# Antibody design against a bacterial cupin domain-containing protein

Target, a bacterial cupin domain-containing protein: MGVAHAVAGKAVKLLLSESELGQAKTTALVKTSNFETMRLCVHEGQEIPAHKTKGPITVQCLQGKVVFTVGEVNNEMTPGDWLYLEGDQLHSLKGVEDSALLLTIVFTQTTVD

Starting Fv, with heavy (HC) and light (LC) chains each numbered sequentially: VH: EVQLVESGGGLVQPGGSLRLSCAASGLTFSDYDMRWVRQAPGKGLEWVSLIYGKSRTDYADSVKGRFIISRHNSKNILYLQMNSLRAEDTAVYFCARFVNESLEFVWGQGTAVTVSA VL: DIQLTQSPSFLSASVGDRVTITCRASQGISLWLAWYQQKPGRAPKLLIYAADTLQSGVPSRFSGSGSGTVFTLTISSLQPEDFATYYCQQFFNPPYTFGQGTKLEIK

Here is the predicted structure of the unmutated complex.
Amino acid sequence: MGVAHAVAGKAVKLLLSESELGQAKTTALVKTSNFETMRLCVHEGQEIPAHKTKGPITVQCLQGKVVFTVGEVNNEMTPGDWLYLEGDQLHSLKGVEDSALLLTIVFTQTTVD
Amino acid sequence: EVQLVESGGGLVQPGGSLRLSCAASGLTFSDYDMRWVRQAPGKGLEWVSLIYGKSRTDYADSVKGRFIISRHNSKNILYLQMNSLRAEDTAVYFCARFVNESLEFVWGQGTAVTVSA
Amino acid sequence: DIQLTQSPSFLSASVGDRVTITCRASQGISLWLAWYQQKPGRAPKLLIYAADTLQSGVPSRFSGSGSGTVFTLTISSLQPEDFATYYCQQFFNPPYTFGQGTKLEIK
């Protein structure tokens, strides 16, 4: 069964075979009121343009290699590398090879609904 | 400053072929993510095709198997080979890309393609 | 394919009005939505990327919000130059589809 949405308390396999990675699409895993997590697939040469989020994010490289750029700083990420950003920080990504990353977006809590 | 200029549009009969070009300037040579978008007269925008990396391409279902996106990186030219053209392919065709250095999406001015008997 | 549906398709408004345009995706696309402005005979202009990131040179009266399946573009005080057609586009997965457009006309 493919991963369309994670079930609370049930483990999800995130790693892909080499052939699966080349064909993979970005998959949302879970979105709650507090955070959202996805397996982000960035293929070789694929670009995610500069953007920001209101809340902080974490990024873990699972497979492949990407360049994660914050301002003028380029971060080459390979499997096992992890990075976080505070909210409102511009960042972008480019795939150096077919890559999968675990992205978590934390939502800023407010006292107003 | 990044500029994109499309060319190669014109009048063509159904079943014919046409090759569009998009010349890029103000770019450092590399394998940039590039795309084609079209707009039929009086209609909305339609994504057509994407090229990125060395050989990866994607197409809208309406053109898959008939259109071929390609590029010549040393010349900074993007191409769209359009085969088996149909009346519904009549549109203005734009090339586009996002430029991280200037935080903008750069579009060409478009080139018109008319498919009619 | 991910379908984007804009509402309304047509909007008539006066200078100074607050205008809201909605884009609804057929599946969750997280924050991967852009908004464009297009005037007749012109190429589209990117206003907002990633749901709420305002692009350089775009007036602050434009703002975006939303995540998941429902997104809004808001113009807080409409100006004469804002009469145009507005499109959303998703960047979650190819094909990177557009909404059908919203034409904003002077009342």

All structures and effects on binding are plausible estimates from computation, not measurements.

## Variant 1: LC Y49M

The LC Y49M variant is predicted to gain affinity. Tyrosine at this framework position rests against target Pro49 and His51, whereas methionine keeps only the proline. Other contacts appear, including LC Leu31 with target Thr53 and LC Trp32 with target Met38. A flexible, nonpolar side chain may cover the proline while letting nearby loops settle closer. This variant becomes the running best.

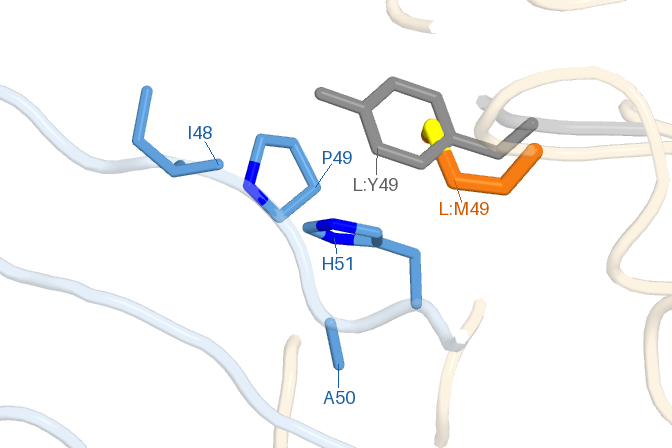
LC Y49M, with the old side chain in gray, the new one in orange, and target residues including Pro49 and His51 in blue. Throughout, dashed lines are the polar contacts of just the one model drawn; the discussion ignores those that don't recur across predictions.

## Variant 2: HC L103I/LC N93D

Predicted binding by the HC L103I/LC N93D variant trails that of the running best. In CDR-H3, isoleucine retains target Leu90 and adds Ala50. In CDR-L3, aspartate forms a salt bridge with target Lys25 but gives up asparagine's packing and backbone hydrogen bond with Thr26. The charge pair may not repay that loss, although neither replacement is tested alone. Both are dropped.

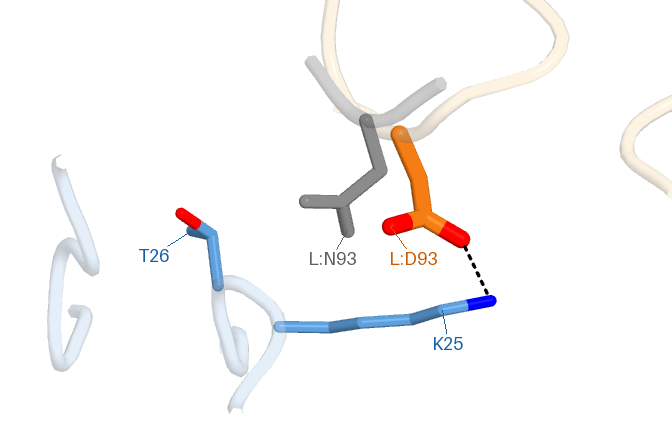
LC N93D beside target Lys25 and Thr26.

## Variant 3: HC D33E

HC D33E is predicted to be neutral for binding, relative to the running best. This CDR-H1 aspartate lies against target Glu47, bringing negative charges together. Glutamate only grazes target Gln46 and Glu47, so any relief from repulsion may be offset by lost contact. Aspartate stays.

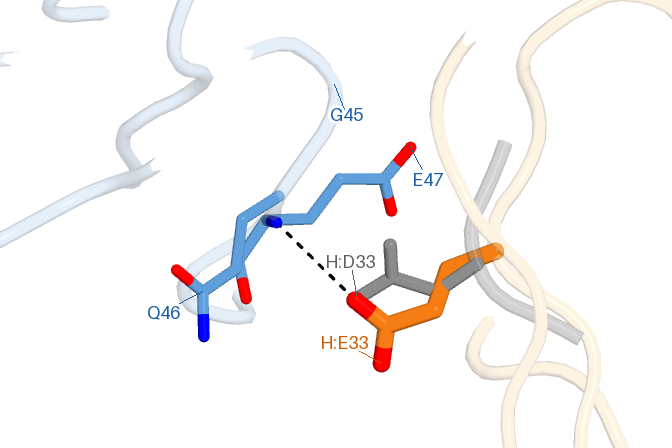
HC D33E near target Gln46 and Glu47.

## Variant 4: HC N100W/LC A50Y/LC T53Q

With HC N100W/LC A50Y/LC T53Q, the complex is expected to form far less readily. HC Asn100 in CDR-H3 hydrogen-bonds to the backbone of target Ala50; tryptophan instead engages target Glu47 and Ser92. The salt bridge from HC Arg97 to target Glu47 also disappears.

In CDR-L2, both new residues retain contact with target His51, and tyrosine adds a hydrogen bond to the backbone of target Pro49. Enlarging all these side chains may crowd this stretch of the target, but the blame cannot be divided. None is kept.

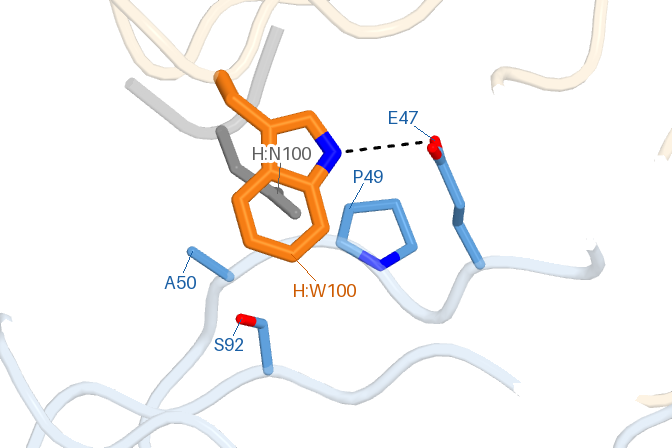
HC N100W with target Glu47, Ala50 and Ser92.

## Variant 5: HC Y52I/LC Y96R

Where HC Y52I/LC Y96R is made, predicted affinity falls sharply. In CDR-H2, isoleucine preserves contact with target Gly45 and Gln46 but loses His43. In CDR-L3, arginine only brushes target Gln46, to which tyrosine made a hydrogen bond. A charge without a partner may be costly here, though either replacement could be responsible. The running best is unchanged.

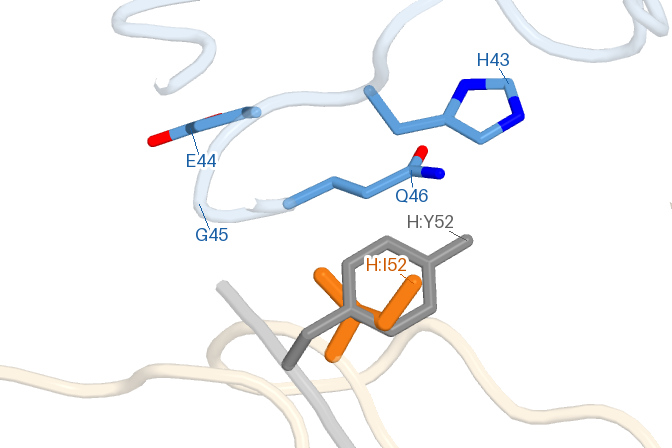
HC Y52I along target His43 to Gln46.

## Variant 6: HC N100F

The HC N100F variant's computed affinity decreases. Phenylalanine touches target Ser92, but its ring cannot reproduce asparagine's hydrogen bond to the backbone of target Ala50. Tryptophan loses the same bond, suggesting that a small polar group suits this site better than an aromatic ring. Asparagine stays.

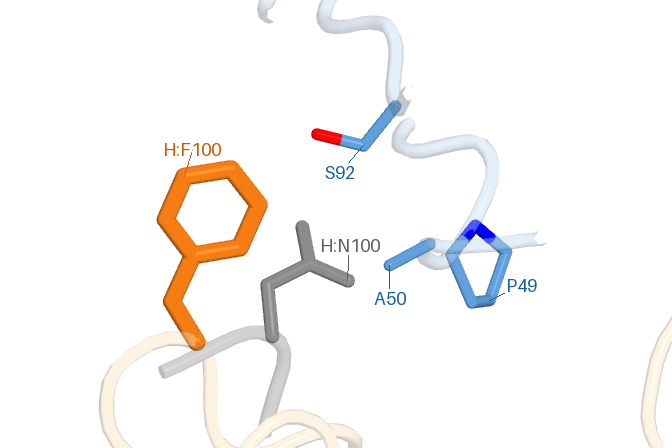
HC N100F near target Ala50 and Ser92.

## Variant 7: HC D31N

The HC D31N variant is predicted to keep its affinity. Aspartate and asparagine alike make only glancing contact from CDR-H1 with target Gly45 and Lys94, so the charge seems to matter little in this arrangement. The replacement is not adopted.

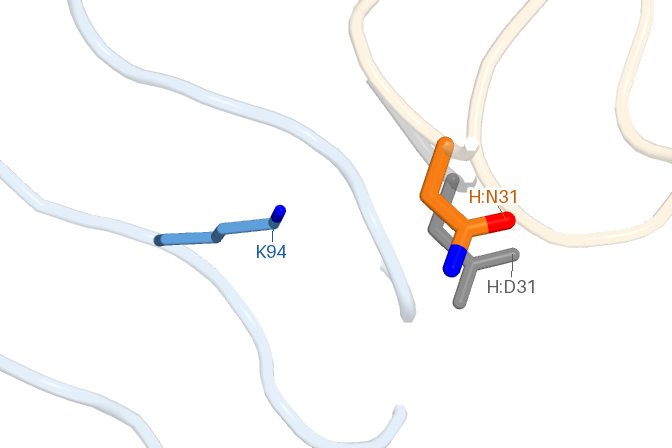
HC D31N near target Lys94.

## Variant 8: HC G53D/LC L31G/LC N93I

Modelled binding by the HC G53D/LC L31G/LC N93I variant falls far behind that of the running best. The complex cannot be modelled reliably, so the new contacts are unknown.

Beforehand, HC Gly53 in CDR-H2 skims target Glu44 and Gly45, LC Leu31 meets target Thr53 and Ile105, and LC Asn93 bonds to the backbone of target Thr26. An acid near glutamate, lost nonpolar surface or a missing amide could each hurt. All are discarded.

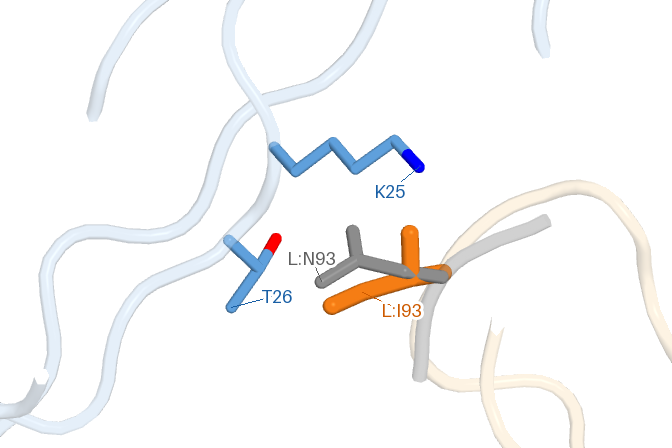
LC N93I with target Lys25 and Thr26.

## Variant 9: HC D33G/LC D52N

HC D33G/LC D52N is expected to be neutral for binding. Glycine removes both the repulsion and the packing with target Glu47. In CDR-L2, asparagine turns a marginal contact into a hydrogen bond with the backbone of target Lys52, while LC Tyr96 loses its bond to target Gln46. Gains and losses may cancel, and neither replacement is retained.

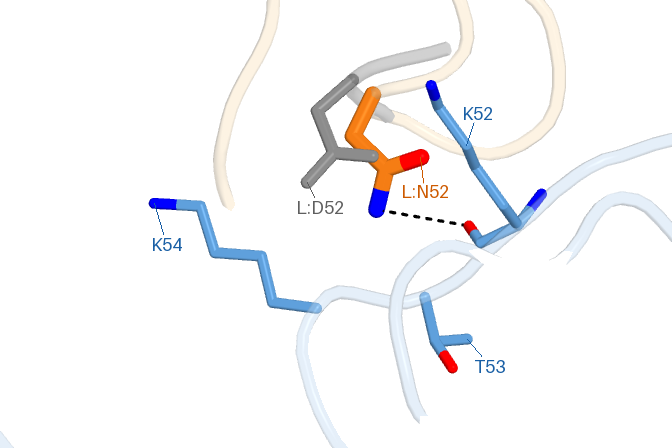
LC D52N beside target Lys52, Thr53 and Lys54.

## Variant 10: HC Y32K/HC Y52T

If the binder undergoes HC Y32K/HC Y52T, the complex is predicted to form more readily. Threonine gives up target His43, keeps Gly45 and Gln46, and adds a hydrogen bond to the backbone of Glu44. Lysine in CDR-H1, like the tyrosine before it, hardly reaches target Glu47.

The backbones of HC Asp31 and Asp33 now bond to target Lys94 and Glu47, respectively, although the HC Arg97 salt bridge is lost. A short hydroxyl side chain may permit a closer fit with a bond that isoleucine cannot offer, but its effect is not isolated. Both replacements join the running best.

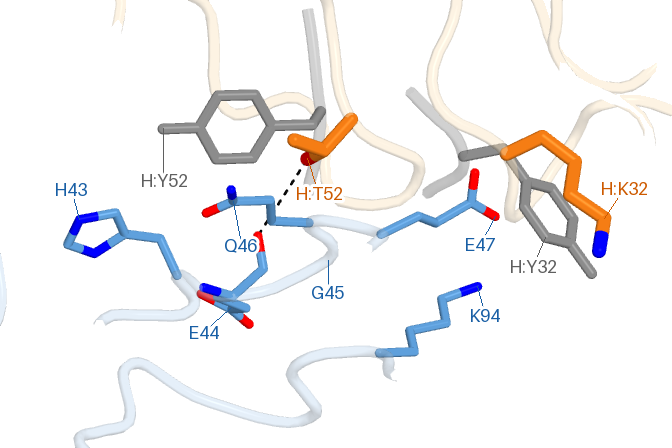
HC Y32K/HC Y52T with target His43 to Glu47 and Lys94.

## Variant 11: LC M49Y

Where the reversion LC M49Y is made, modelled affinity slips. Tyrosine regains target His51, and HC Lys32 pairs with target Glu47, but HC Thr52 loses its bond to the backbone of target Glu44. The rigid ring may shift how the whole Fv sits, so an extra local contact need not help. Methionine stays.

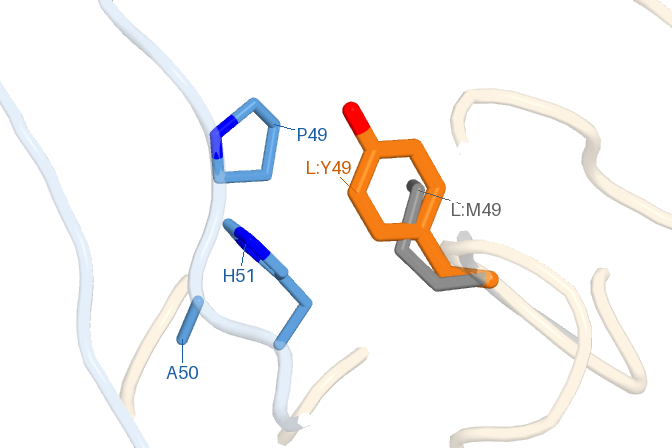
LC M49Y beside target Pro49 and His51.

## Variant 12: LC T53N

The LC T53N variant's predicted affinity increases. This CDR-L2 residue keeps its packing and backbone hydrogen bond with target Lys52 while releasing His51. Meanwhile LC Asp52 gains a salt bridge with target Lys54, LC Tyr96 recovers its bond to target Gln46, and LC Trp32 trades target His51 for target Leu103. The benefit may come from these surrounding adjustments. The replacement is carried forward.

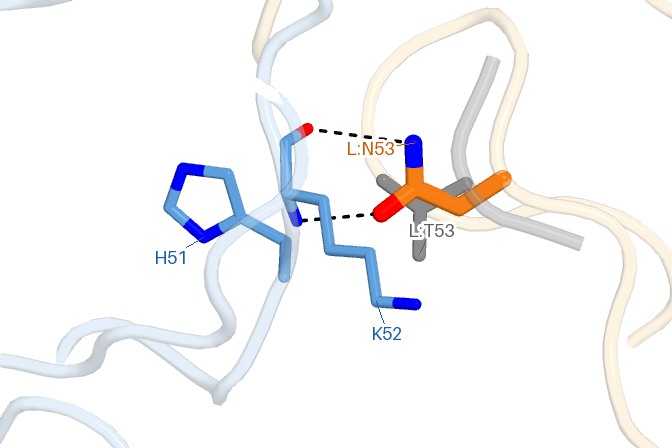
LC T53N with target His51 and Lys52.

## Variant 13: LC L31F

The LC L31F variant is expected to keep its affinity. Leucine in CDR-L1 now only grazes target Thr53 and Ile105; phenylalanine rests on both and on His51. However, neighboring LC Trp32 leaves target Met38 and Leu103 for His51, so packing seems merely redistributed. Leucine stays.

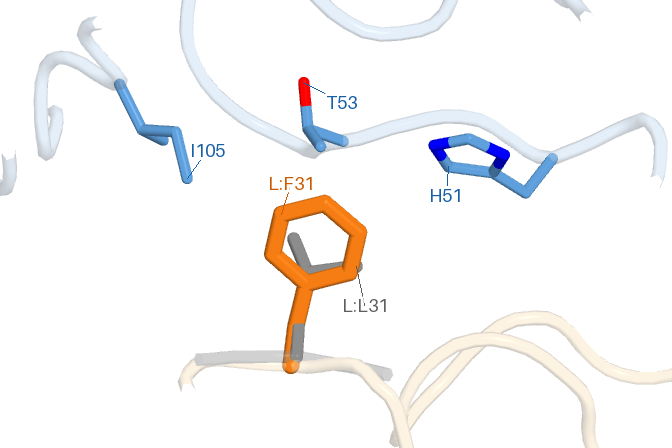
LC L31F among target His51, Thr53 and Ile105.

## Variant 14: HC D33E/LC W32F/LC Y96F

HC D33E/LC W32F/LC Y96F is predicted to benefit binding, relative to the running best. Where LC Trp32 touches target Met38 and Leu103, the smaller phenylalanine nestles against Met38, Leu40 and Ile48, a nonpolar patch suited to a hydrocarbon ring. HC Glu33 adds a hydrogen bond to the backbone of target Glu47 and avoids aspartate's close approach of like charges. LC Phe96 lacks the hydroxyl and loses the bond to target Gln46.

Better packing and reduced repulsion are both plausible causes, though HC D33E alone is neutral in an earlier background. The whole set enters the running best.

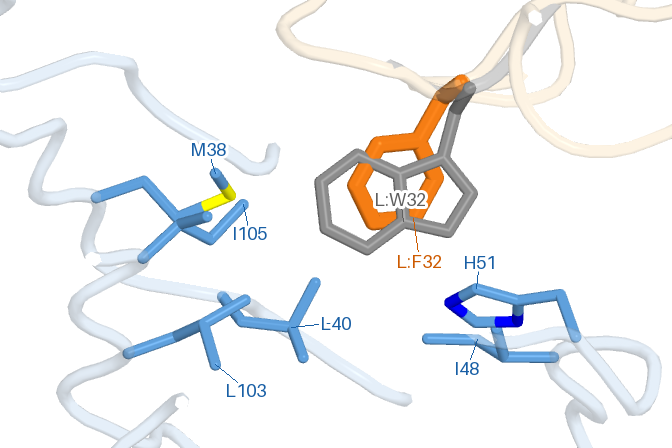
LC W32F with target residues including Met38, Leu40 and Ile48.

## Variant 15: LC L31S/LC F92Y

LC L31S/LC F92Y is computed to be neutral for binding. Serine abandons leucine's contacts with target Thr53 and Ile105. In CDR-L3, tyrosine keeps target Thr26 and exchanges contact with Thr27 for a hydrogen bond to the backbone of Ala28. That bond may balance the lost packing. Neither replacement is kept.

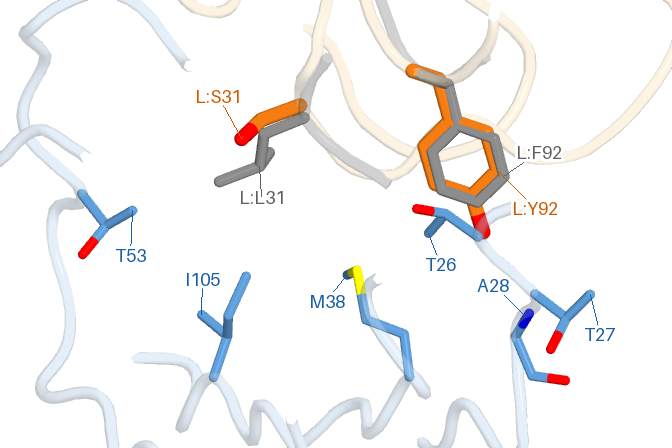
LC L31S/LC F92Y with target Thr26 to Ala28, Thr53 and Ile105.

## Variant 16: HC D31G/HC F98I/LC M49I

With HC D31G/HC F98I/LC M49I, the complex is expected to form less readily. Glycine preserves a backbone hydrogen bond to target Lys94 but removes the salt bridge that HC Asp31 has by now acquired. Both isoleucines, in CDR-H3 and the LC framework, still touch target Pro49. The missing charge pair is a plausible cause, though branched side chains may also fit the proline less well. The running best stands.

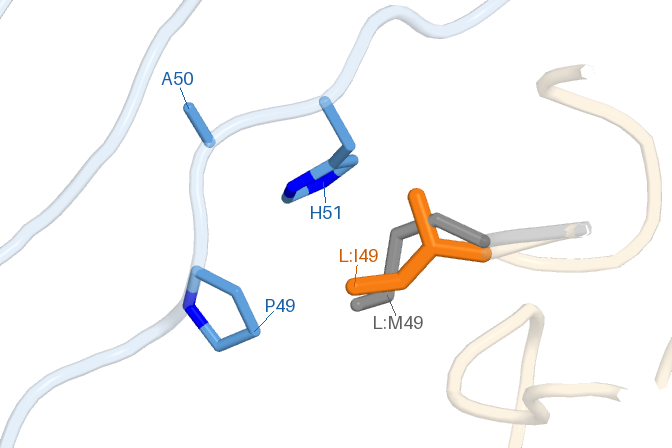
LC M49I beside target Pro49, Ala50 and His51.

## The resulting design

The overall best is variant 14: VH: EVQLVESGGGLVQPGGSLRLSCAASGLTFSDKEMRWVRQAPGKGLEWVSLITGKSRTDYADSVKGRFIISRHNSKNILYLQMNSLRAEDTAVYFCARFVNESLEFVWGQGTAVTVSA VL: DIQLTQSPSFLSASVGDRVTITCRASQGISLFLAWYQQKPGRAPKLLIMAADNLQSGVPSRFSGSGSGTVFTLTISSLQPEDFATYYCQQFFNPPFTFGQGTKLEIK

It carries HC Y32K/D33E/Y52T and LC W32F/Y49M/T53N/Y96F. Its interface is modelled with confidence, and it is predicted to bind far better than the starting Fv.

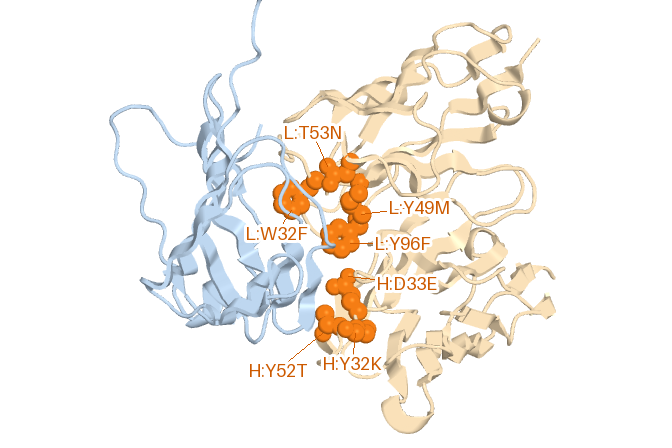
The final complex, with the target in pale blue, the binder in pale orange and side chains that differ from the start as orange spheres.

## What this target wants from a binder

The predictions favor compact polar side chains that hydrogen-bond to the target's backbone: HC Thr52 to Glu44, HC Asn100 to Ala50, LC Asn53 to Lys52 and LC Asn93 to Thr26. The longer HC Glu33 does the same at target Glu47.

They also favor well-fitted nonpolar groups, with LC Phe32 on target Met38, Leu40 and Ile48, and methionine rather than tyrosine at LC position 49, joining HC Phe98 and LC Phe91 around target Pro49. The favored design pairs HC Asp31, HC Arg56 and LC Asp52 with target Lys94, Asp98 and Lys54, respectively, though these salt bridges are not tested individually.

The predictions argue against aromatic bulk at HC position 100. More tentatively, since these replacements come in groups, they disfavor arginine at LC position 96, giving up LC Asn93, and removing HC Asp31 once its salt bridge has formed.